User: The target is ZapA, a bacterial cell division protein that helps organise the FtsZ ring. This one comes from an Acidobacteriota species, and the binder is an antibody Fv with heavy chain H and light chain L.
Target sequence: MDNHSHAVNVKIYNHSYSIRANDGNAERAQRLADLVDQRMREIAVGALTSDTLKIAILAALHIADELDKANSRYDELNQQIASKSSELAEMLDQAIKTAK
Starting binder: VH: QVQLVQSGAEVKKPGSSVKVSCKASGYTFSSGFIHWVRQAPGQGLEWMGWILPRLDVPQYNEKFKGRVTITADKSTSTAYMELSSLRSEDTAVYYCARGFSSFDYWGQGTTVTVSS VL: DIQMTQSPSSLSASVGDRVTITCKASQNIKGWLAWYQQKPGKAPKSLISSASILQSGVPSRFSGSGSGTDFTLTISSLQPEDFATYFCQQERKYPFTFGQGTKVEIK

Predicted starting complex, target first:
């Protein structure tokens, strides 16, 4: 029933934020916040900077890279499905012809 | 077209340092990651670290922490890798490479020989 | 660190042969794996990223597949220019790590 957005408290890089959880999915909002937090902490361990803005930018770049890779894999899978579907249709057409 | 041109071969004594340069052209130098990867004779490749010149932030492989320094000079579009306290095991070809998590363009390599 | 193990370490093949090289990661790297070709005295050349995405200018006889921990590079019909050493590299976590290499030689 209720599609109202609700405020969800999340913690990112030692700071708390109140963000809207559209569709009422607080668990999803927390998971996305945890992803950002994890990437920032990974960068902070390895990168020689304490500048939080630089850490956030590098984290965003890593997240964007993962998104781009996932999109590329998705497009490749779609091409394979289309190719296999065409193969099956051709095999079916040939089988129908030989049965008649 | 993207090019990475590295400085010439070097022969060094143990305990000294080496600084290899990598001059970039054909893209916006400050916005691309430059990585350093080395290859000992007859062996595989080993990632040493990267720098993003616009942010002036390097990251190093922990194996080389304390011995490696990676820098960039935006005014000359040149990245540098300095390795200190050289040992015979540091004898290798050192490559710079462009990319984020994999490397689409590579320098020609710089041979560093550490004679014992 | 994620260890990358290639198999075989070397192989002999003839022009026209189908060549398969495998790469195994010590932990799940999803689909984040690259392949490189290296000829003697030269820098590595990027062939494949994200397990299966061919780089610009790479011939279609090269293909990559796999996910999780097990990955494969295939050359469908080996050409004289393909005799080289091939490396895999995991793209998921720092430090980035490479397989030990697979040398493809003329039979």
């Amino acid at each position: 029933m209720d599609n109202h957005s609700h405020a969800v408290n999340v913690k990112i890089y030692n700071h708390s934020y109140s963000i809207r959880a559209n569709d009422g999915n607080a668990e999803r909002a927390q998971r996305l916040a945890d992803l950002v937090d994890q990437r920032m902490r990974e960068i902070a361990v390895g990168a020689l900077t304490s500048d939080t803005l630089k850490i956030a930018i590098l984290a965003a770049l890593h997240i964007a890279d993962e998104l781009d890779k996932a999109n590329s894999r998705y497009d490749e899978l779609n091409q394979q499905i289309a190719s296999k579907s065409s193969e099956l249709a051709e095999m079916l057409d040939q089988a129908i012809k030989t049965a008649k | 077209q993207v090019q990475l041109v590295q400085s010439g071969a070097e022969v060094k004594k143990p305990g000294s340092s080496v600084k290899v340069s990598c001059k970039a052209s054909g893209y916006t130098f400050s916005s691309g990651f430059i990585h350093w990867v080395r290859q000992a004779p007859g062996q595989g490749l080993e990632w040493m670290g990267w720098i993003l010149p616009r942010l002036d932030v390097p990251q190093y492989n922990e194996k080389f922490k304390g011995r490696v320094t990676i820098t960039a000079d935006k005014s000359t579009s040149t990245a540098y890798m300095e390795l200190s306290s050289l040992r015979s095991e540091d004898t290798a070809v050192y490559y710079c490479a462009r990319g984020f998590s994999s490397f689409d363009y590579w320098g020609q390599g710089t041979t560093v020989t550490v004679s014992s | 660190d994620i260890q990358m193990t290639q198999s075989p370490s070397s192989l002999s093949a003839s022009v026209g042969d189908r060549v398969t090289i495998t790469c195994k990661a010590s932990q799940n790297i999803k689909g984040w794996l690259a392949w490189y070709q290296q000829k003697p005295g030269k820098a590595p050349k990027s062939l494949i990223s994200s397990a299966s995405i061919l780089q610009s200018g790479v011939p279609s006889r090269f293909s990559g597949s796999g996910s999780g921990t097990d990955f494969t590079l295939t050359i469908s019909s080996l050409q004289p220019e393909d005799f080289a050493t091939y490396f895999c590299q995991q793209e998921r976590k720092y430090p980035f790590t490479f397989g030990q290499g697979t040398k493809v030689e003329i039979k």
Where does the binder sit?

Model: On a loop, G46 to T49, and the helical face after it, from K54 to S72. The greasy patch there is I57, L58 and L61; beyond it come H62, D65 and K69, which are polar or charged. In the starting model, H:F33, H:W50, H:L55 and H:V57 cover the greasy patch, H:P58 pairs backbone to backbone with L48, and H:S101 hydrogen-bonds D65 and K69. The light chain adds L:Y94 on H62 and L:W32 near K69. Binder residues carry H: or L: and are counted straight along each chain; unprefixed residues are the target's. All structures here, and all verdicts on binding, come from computation, not from the bench.

User: Assess whether H:F33L/L:E91D damages binding to the target. The first is in CDR-H1, the second in CDR-L3.

Model: It does; binding is predicted to suffer. H:F33 lies against L58 and L61, while L:E91 only grazes K69. The mutant can't be placed reliably, so its new contacts are unknown. Leucine offers less surface than phenylalanine, which may matter, but the two edits aren't separated. The working design stays as it was.

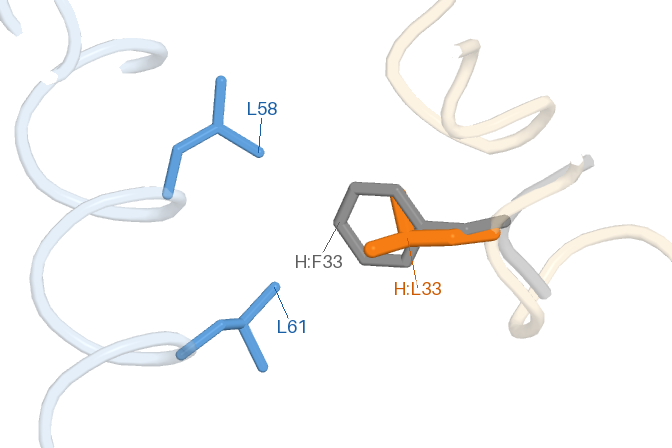
H:F33L beside the target's L58 and L61, with the old side chain gray, the new one orange and the target blue. Each close-up shows one of several predicted models, with close polar atoms joined by dashes; the text goes by what most predictions agree on, which may be fewer bonds.

User: Should H:S101G/L:I53T go into the affinity-maturation round? That touches CDR-H3 and CDR-L2.

Model: No; the prediction is weaker binding. H:S101 hydrogen-bonds D65 and K69, and L:I53 rests on S72. Glycine has no side chain to make those bonds, a likely part of the loss. The model gives no dependable placement for either new residue, and the starting design remains the working design.

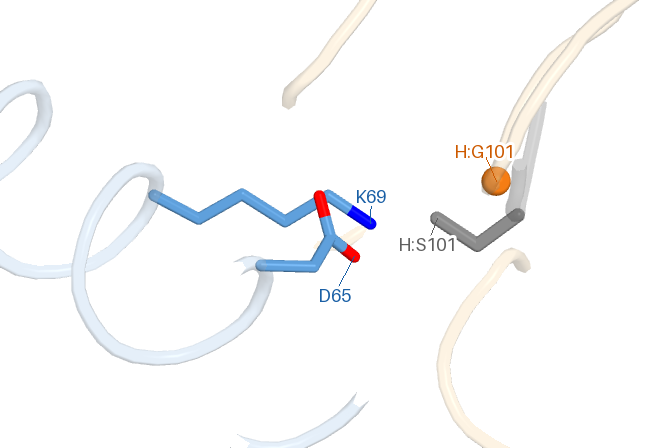
H:S101G beside the target's D65 and K69.

User: Suppose someone swapped in H:F100M/L:S50N, in CDR-H3 and CDR-L2. Would that be an upgrade for binding?

Model: Yes, a predicted upgrade. H:M100 keeps the contacts of H:F100 with L61, H62 and D65. L:S50 merely brushes K69 and R73, whereas L:N50 lies on K69 and its side chain hydrogen-bonds that residue's backbone. The longer polar side chain probably helps, though the edits came together. Both carry forward into the working design.

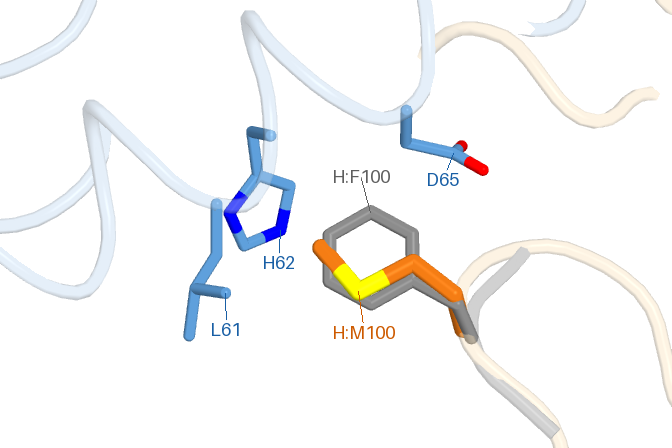
H:F100M beside the target's L61, H62 and D65.

User: Assess whether H:F33Y/H:S101R damages binding. One adds a hydroxyl in CDR-H1, the other a positive charge in CDR-H3.

Model: It does; the mutant is predicted to bind less well. H:R101 gains salt bridges with D65 and E66, but it also comes near R39, another positive charge. H:Y33 makes only slight contact with L58, L61 and H62, and the light chain loses the hydrogen bond from L:S52 to E76. The new salt bridges apparently don't repay these costs. Neither edit is kept.

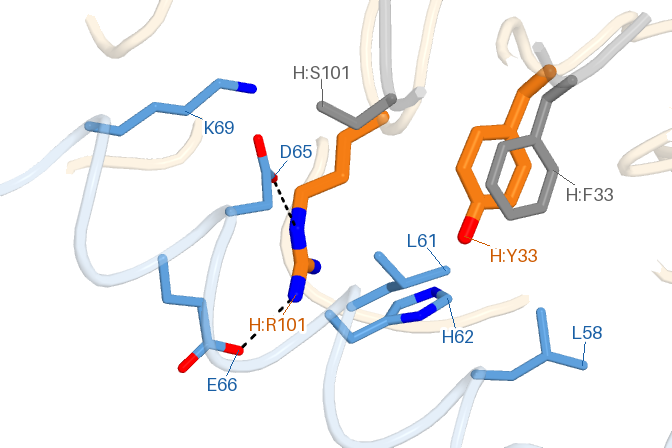
H:F33Y and H:S101R beside the target's L58, L61, H62, D65, E66 and K69.

User: Should H:Q59K/L:W32N go into the next round? These are in CDR-H2 and CDR-L1.

Model: Yes; binding is expected to improve. H:Q59 touches G46 and A47. H:K59 still does, and its side chain also hydrogen-bonds the backbone of E42, I43 and V45. L:W32 gives up its packing on E66 and K69, and L:N32 hydrogen-bonds E66 and R73 instead. Polar groups seem to suit these polar surroundings, although neither edit is tested alone. Both join the working design.

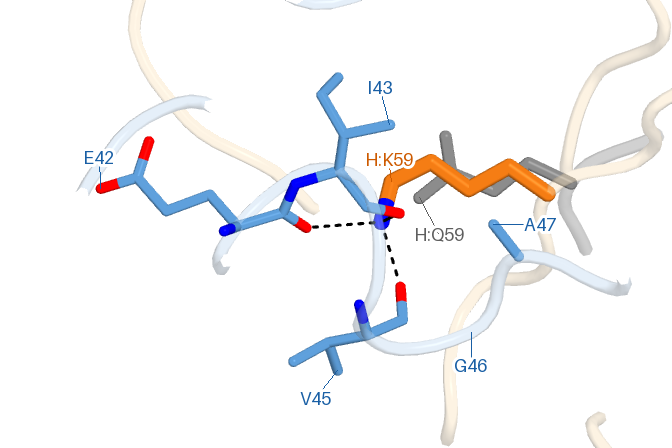
H:Q59K beside the target's E42, I43, V45, G46 and A47.

User: Suppose someone swapped in H:S101T/L:S52F/L:E91D. Would that be an upgrade?

Model: Yes, an upgrade by prediction. H:T101 keeps the hydrogen bond to K69 but not the one to D65. L:D91 keeps the salt bridge that L:E91 now makes with K69. In CDR-L2, L:S52 hydrogen-bonds E76, while L:F52 spreads over S72, R73 and E76. That extra surface is a plausible source of the gain, but it isn't isolated. All three edits enter the working design.

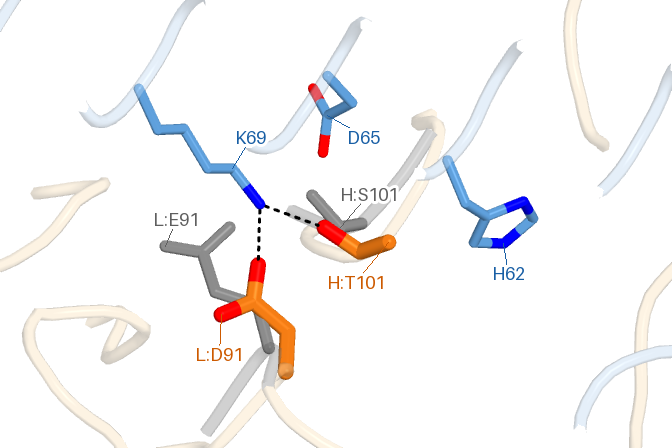
H:S101T and L:E91D beside the target's H62, D65 and K69.

User: Assess whether H:L55E/L:F52P damages binding. Both sit in second CDR loops.

Model: It does, and badly, according to the prediction. H:L55 covers I57 and L58, and its backbone hydrogen-bonds K54. A charged glutamate is a poor match for that greasy pair, which may explain much of the drop. The mutant has no trustworthy placement, and the proline's share is unknown. The working design is unchanged.

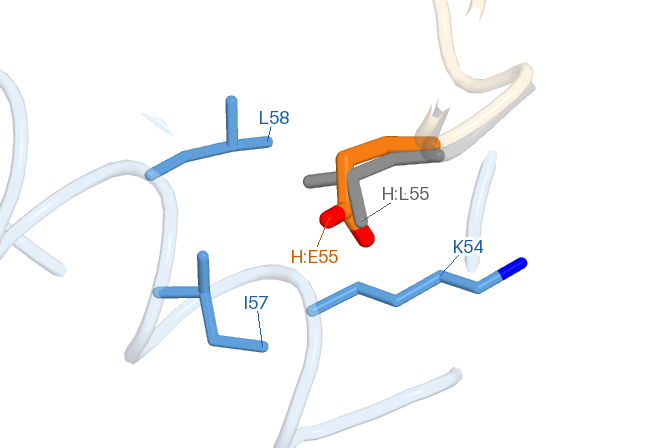
H:L55E, laid onto the earlier design's pose, beside the target's K54, I57 and L58.

User: Should H:L55I/L:N50Y go in? Isoleucine at least stays greasy.

Model: No; it is predicted to undermine binding. H:I55 keeps the old contacts and adds packing on K54. L:Y50 still touches K69 and gains a hydrogen bond to E66, but the bonds of L:N50 to K69's backbone and to R73 disappear, as does the salt bridge from L:R92 to E66. The contacts point towards the light chain as the weaker side, without proving it. Neither edit is kept.

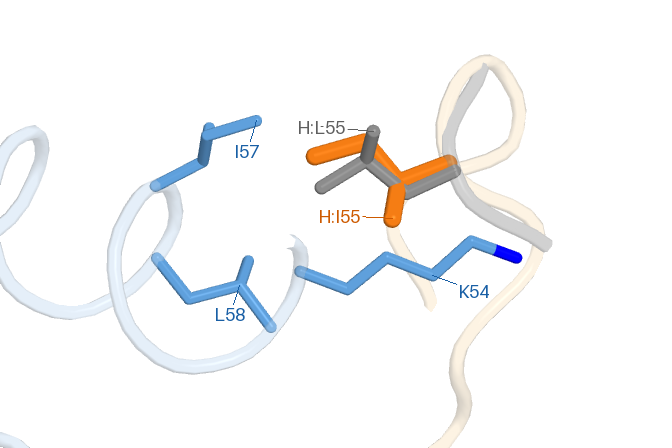
H:L55I beside the target's K54, I57 and L58.

User: Suppose someone swapped in H:L52Y/H:S102T, in CDR-H2 and CDR-H3. Would that be an upgrade?

Model: No, more of a wash in the predictions. H:L52 only skims L58 and L61, and H:Y52 packs on both. Position 102 has no steady target contact before or after. The salt bridge from L:R92 to E66 is lost, which may offset the added aromatic contact. The working design stands.

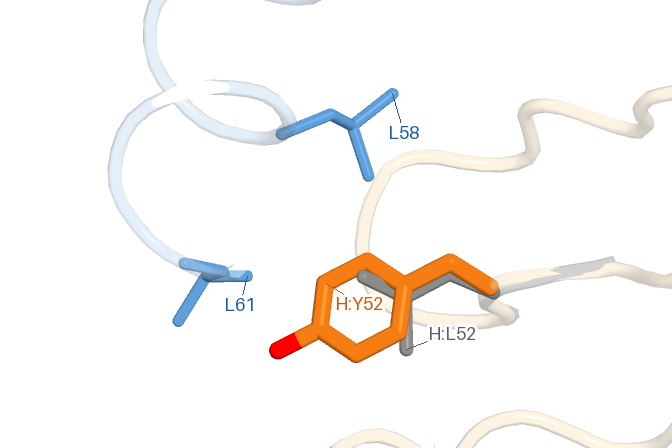
H:L52Y beside the target's L58 and L61.

User: Assess whether H:F33W/H:P58Y/L:N32D damages binding.

Model: It does; a large loss is predicted. In the working design H:F33 packs on L58 and H62, H:P58 pairs with L48 through the backbone, and L:N32 hydrogen-bonds E66. L:D32 would put a negative charge near E66, also negative, which could hurt. With no reliable placement for the mutant, the three edits can't be told apart, and none is kept.

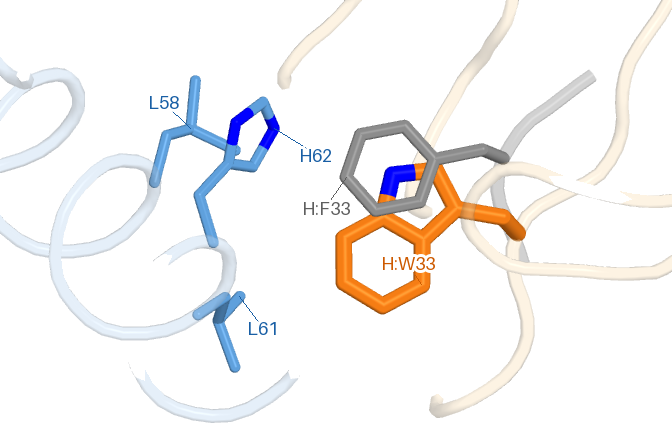
H:F33W beside the target's L58, L61 and H62.

User: Should H:K59F/L:F52Y/L:K93T go in?

Model: Optional; binding is predicted to be about the same. H:F59 loses the lysine's hydrogen bonds to the backbone of E42, I43 and V45 but packs on I43, G46 and A47. L:Y52 keeps R73 and E76 and adds hydrogen bonds to the backbone of S72 and R73. L:K93 barely reaches E42, and L:T93 reaches nothing steadily. Greasy contact may be standing in for the lost polar bonds. The working design keeps its residues.

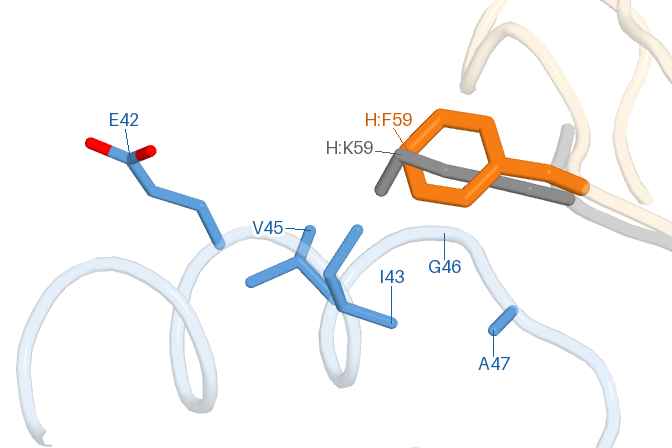
H:K59F beside the target's E42, I43, V45, G46 and A47.

User: Suppose someone swapped in H:V57M/L:Y94T, in CDR-H2 and CDR-L3. Would that be an upgrade?

Model: No, a steep downgrade by prediction. H:M57 keeps T49, K54 and L58 and adds I55. L:Y94, however, both packs on H62 and hydrogen-bonds it, and L:T94 merely grazes E42. H:W50 also leaves L58, and H:P58 loses its backbone pairing with L48. Losing the tyrosine's aromatic surface is a likely contributor, but the edits aren't separated. Nothing is carried forward.

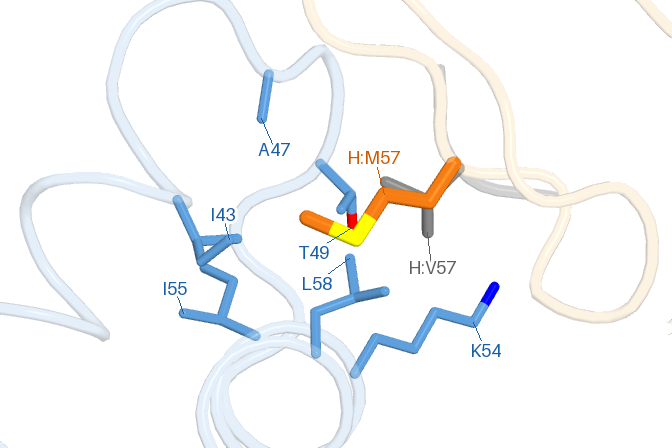
H:V57M beside the target's I43, A47, T49, K54, I55 and L58.

User: Assess whether H:V57I/H:K59V/L:F52S damages binding.

Model: It does; the predicted drop is large. H:I57 loses L58, and H:V59 touches only G46, without the lysine's hydrogen bonds. L:S52 swaps packing for hydrogen bonds to R73 and E76, and H:P58 loses L48 altogether. Valine is too short to replace what lysine reaches, a probable part of the cost. The working design remains.

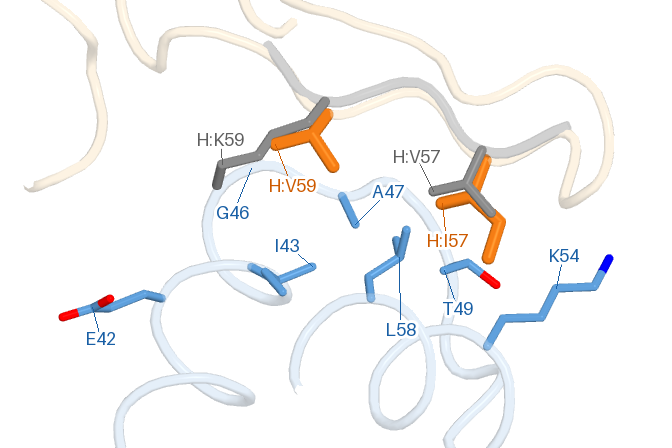
H:V57I and H:K59V beside the target's E42, I43, G46, A47, T49, K54 and L58.

User: Should H:L55F/H:M100L go in? Both swap one greasy residue for another.

Model: Optional; binding looks unaffected in the predictions. H:F55 keeps the contacts of H:L55 and adds packing on K54. H:L100 holds L61 and D65 but drops H62, and H:V57 loses K54 and L58. Similar greasy character probably explains the tolerance. The working design is not replaced.

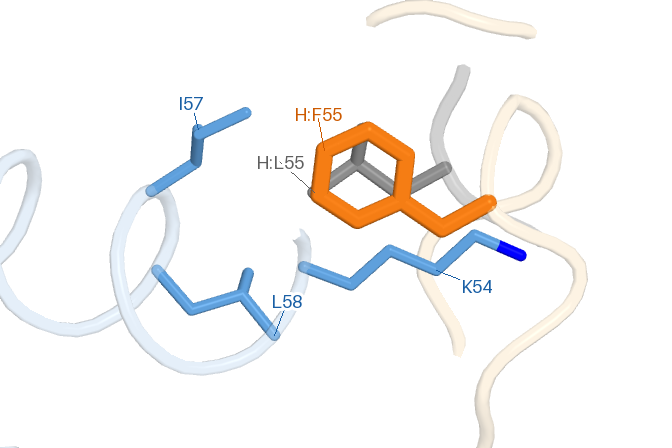
H:L55F beside the target's K54, I57 and L58.

User: Suppose someone swapped in H:F33L/H:W50R/H:L55I. Would that be an upgrade?

Model: No, a severe downgrade is predicted. All three positions face the greasy patch, and H:W50 packs on L58. Arginine would bring a charge to that spot, a plausible main problem, but the model finds no dependable placement and the edits aren't isolated. None is kept.

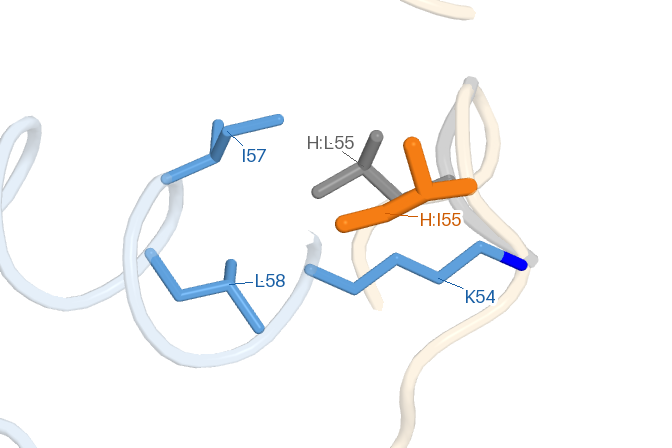
H:L55I, laid onto the earlier design's pose, beside the target's K54, I57 and L58.

User: Assess whether L:F52I/L:I53L damages binding. Both are in CDR-L2.

Model: It doesn't; binding is predicted to hold steady. L:I52 keeps R73 and E76 and trades S72 for L77. L:I53 hardly meets S72, while L:L53 packs on S72 and E76. Greasy surface is preserved overall, which fits the result. The working design stays.

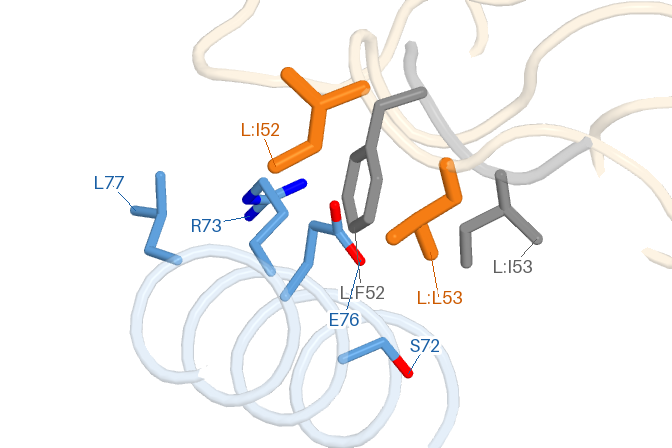
L:F52I and L:I53L beside the target's S72, R73, E76 and L77.

User: So which design comes out best overall?

Model: The one completed by H:S101T/L:S52F/L:E91D, which also carries H:F100M/L:S50N and H:Q59K/L:W32N. It is predicted to bind far better than the start, with moderate confidence in its interface.
Best design: VH: QVQLVQSGAEVKKPGSSVKVSCKASGYTFSSGFIHWVRQAPGQGLEWMGWILPRLDVPKYNEKFKGRVTITADKSTSTAYMELSSLRSEDTAVYYCARGMTSFDYWGQGTTVTVSS VL: DIQMTQSPSSLSASVGDRVTITCKASQNIKGNLAWYQQKPGKAPKSLISNAFILQSGVPSRFSGSGSGTDFTLTISSLQPEDFATYFCQQDRKYPFTFGQGTKVEIK

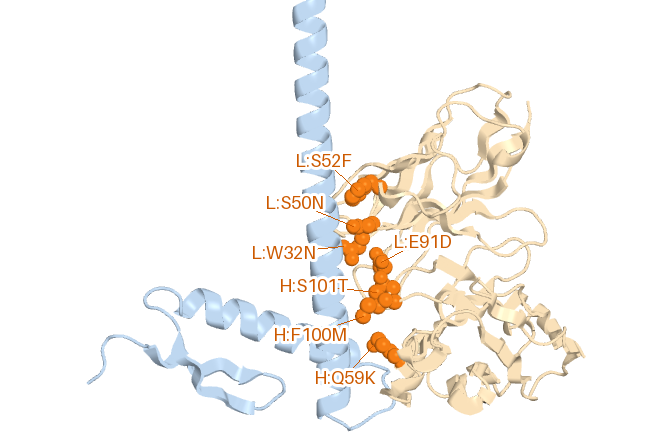
The whole final complex, target pale blue and binder pale orange, with side chains that differ from the start as orange spheres.

User: What does this target want from a binder?

Model: The predictions favor a greasy centre with a polar rim. Over L58 and its neighbours, keep H:F33 and H:W50: leucine, tyrosine and tryptophan at 33, and arginine at 50, appear only in weaker mutants, always with other edits. H:55 wants a greasy side chain; leucine serves, phenylalanine seems tolerated, isoleucine is unresolved, and glutamate is best avoided. Valine is the safe choice at H:57, and H:P58 is worth keeping for its pairing with L48. H:100 accepts methionine or leucine.

Around the rim, H:K59 reaches the backbone of the E42 to V45 stretch; phenylalanine may substitute, but valine looks risky. H:101 suits a small hydroxyl residue, not glycine or arginine. On the light chain, asparagine fits at L:32 and L:50, an acid at L:91 meets K69, and L:Y94 covers H62. L:52 favors a broad greasy or aromatic side chain over serine or proline. Avoid acids near E66 and positive charges near R39. Because most edits came in groups, these are leanings, not rules.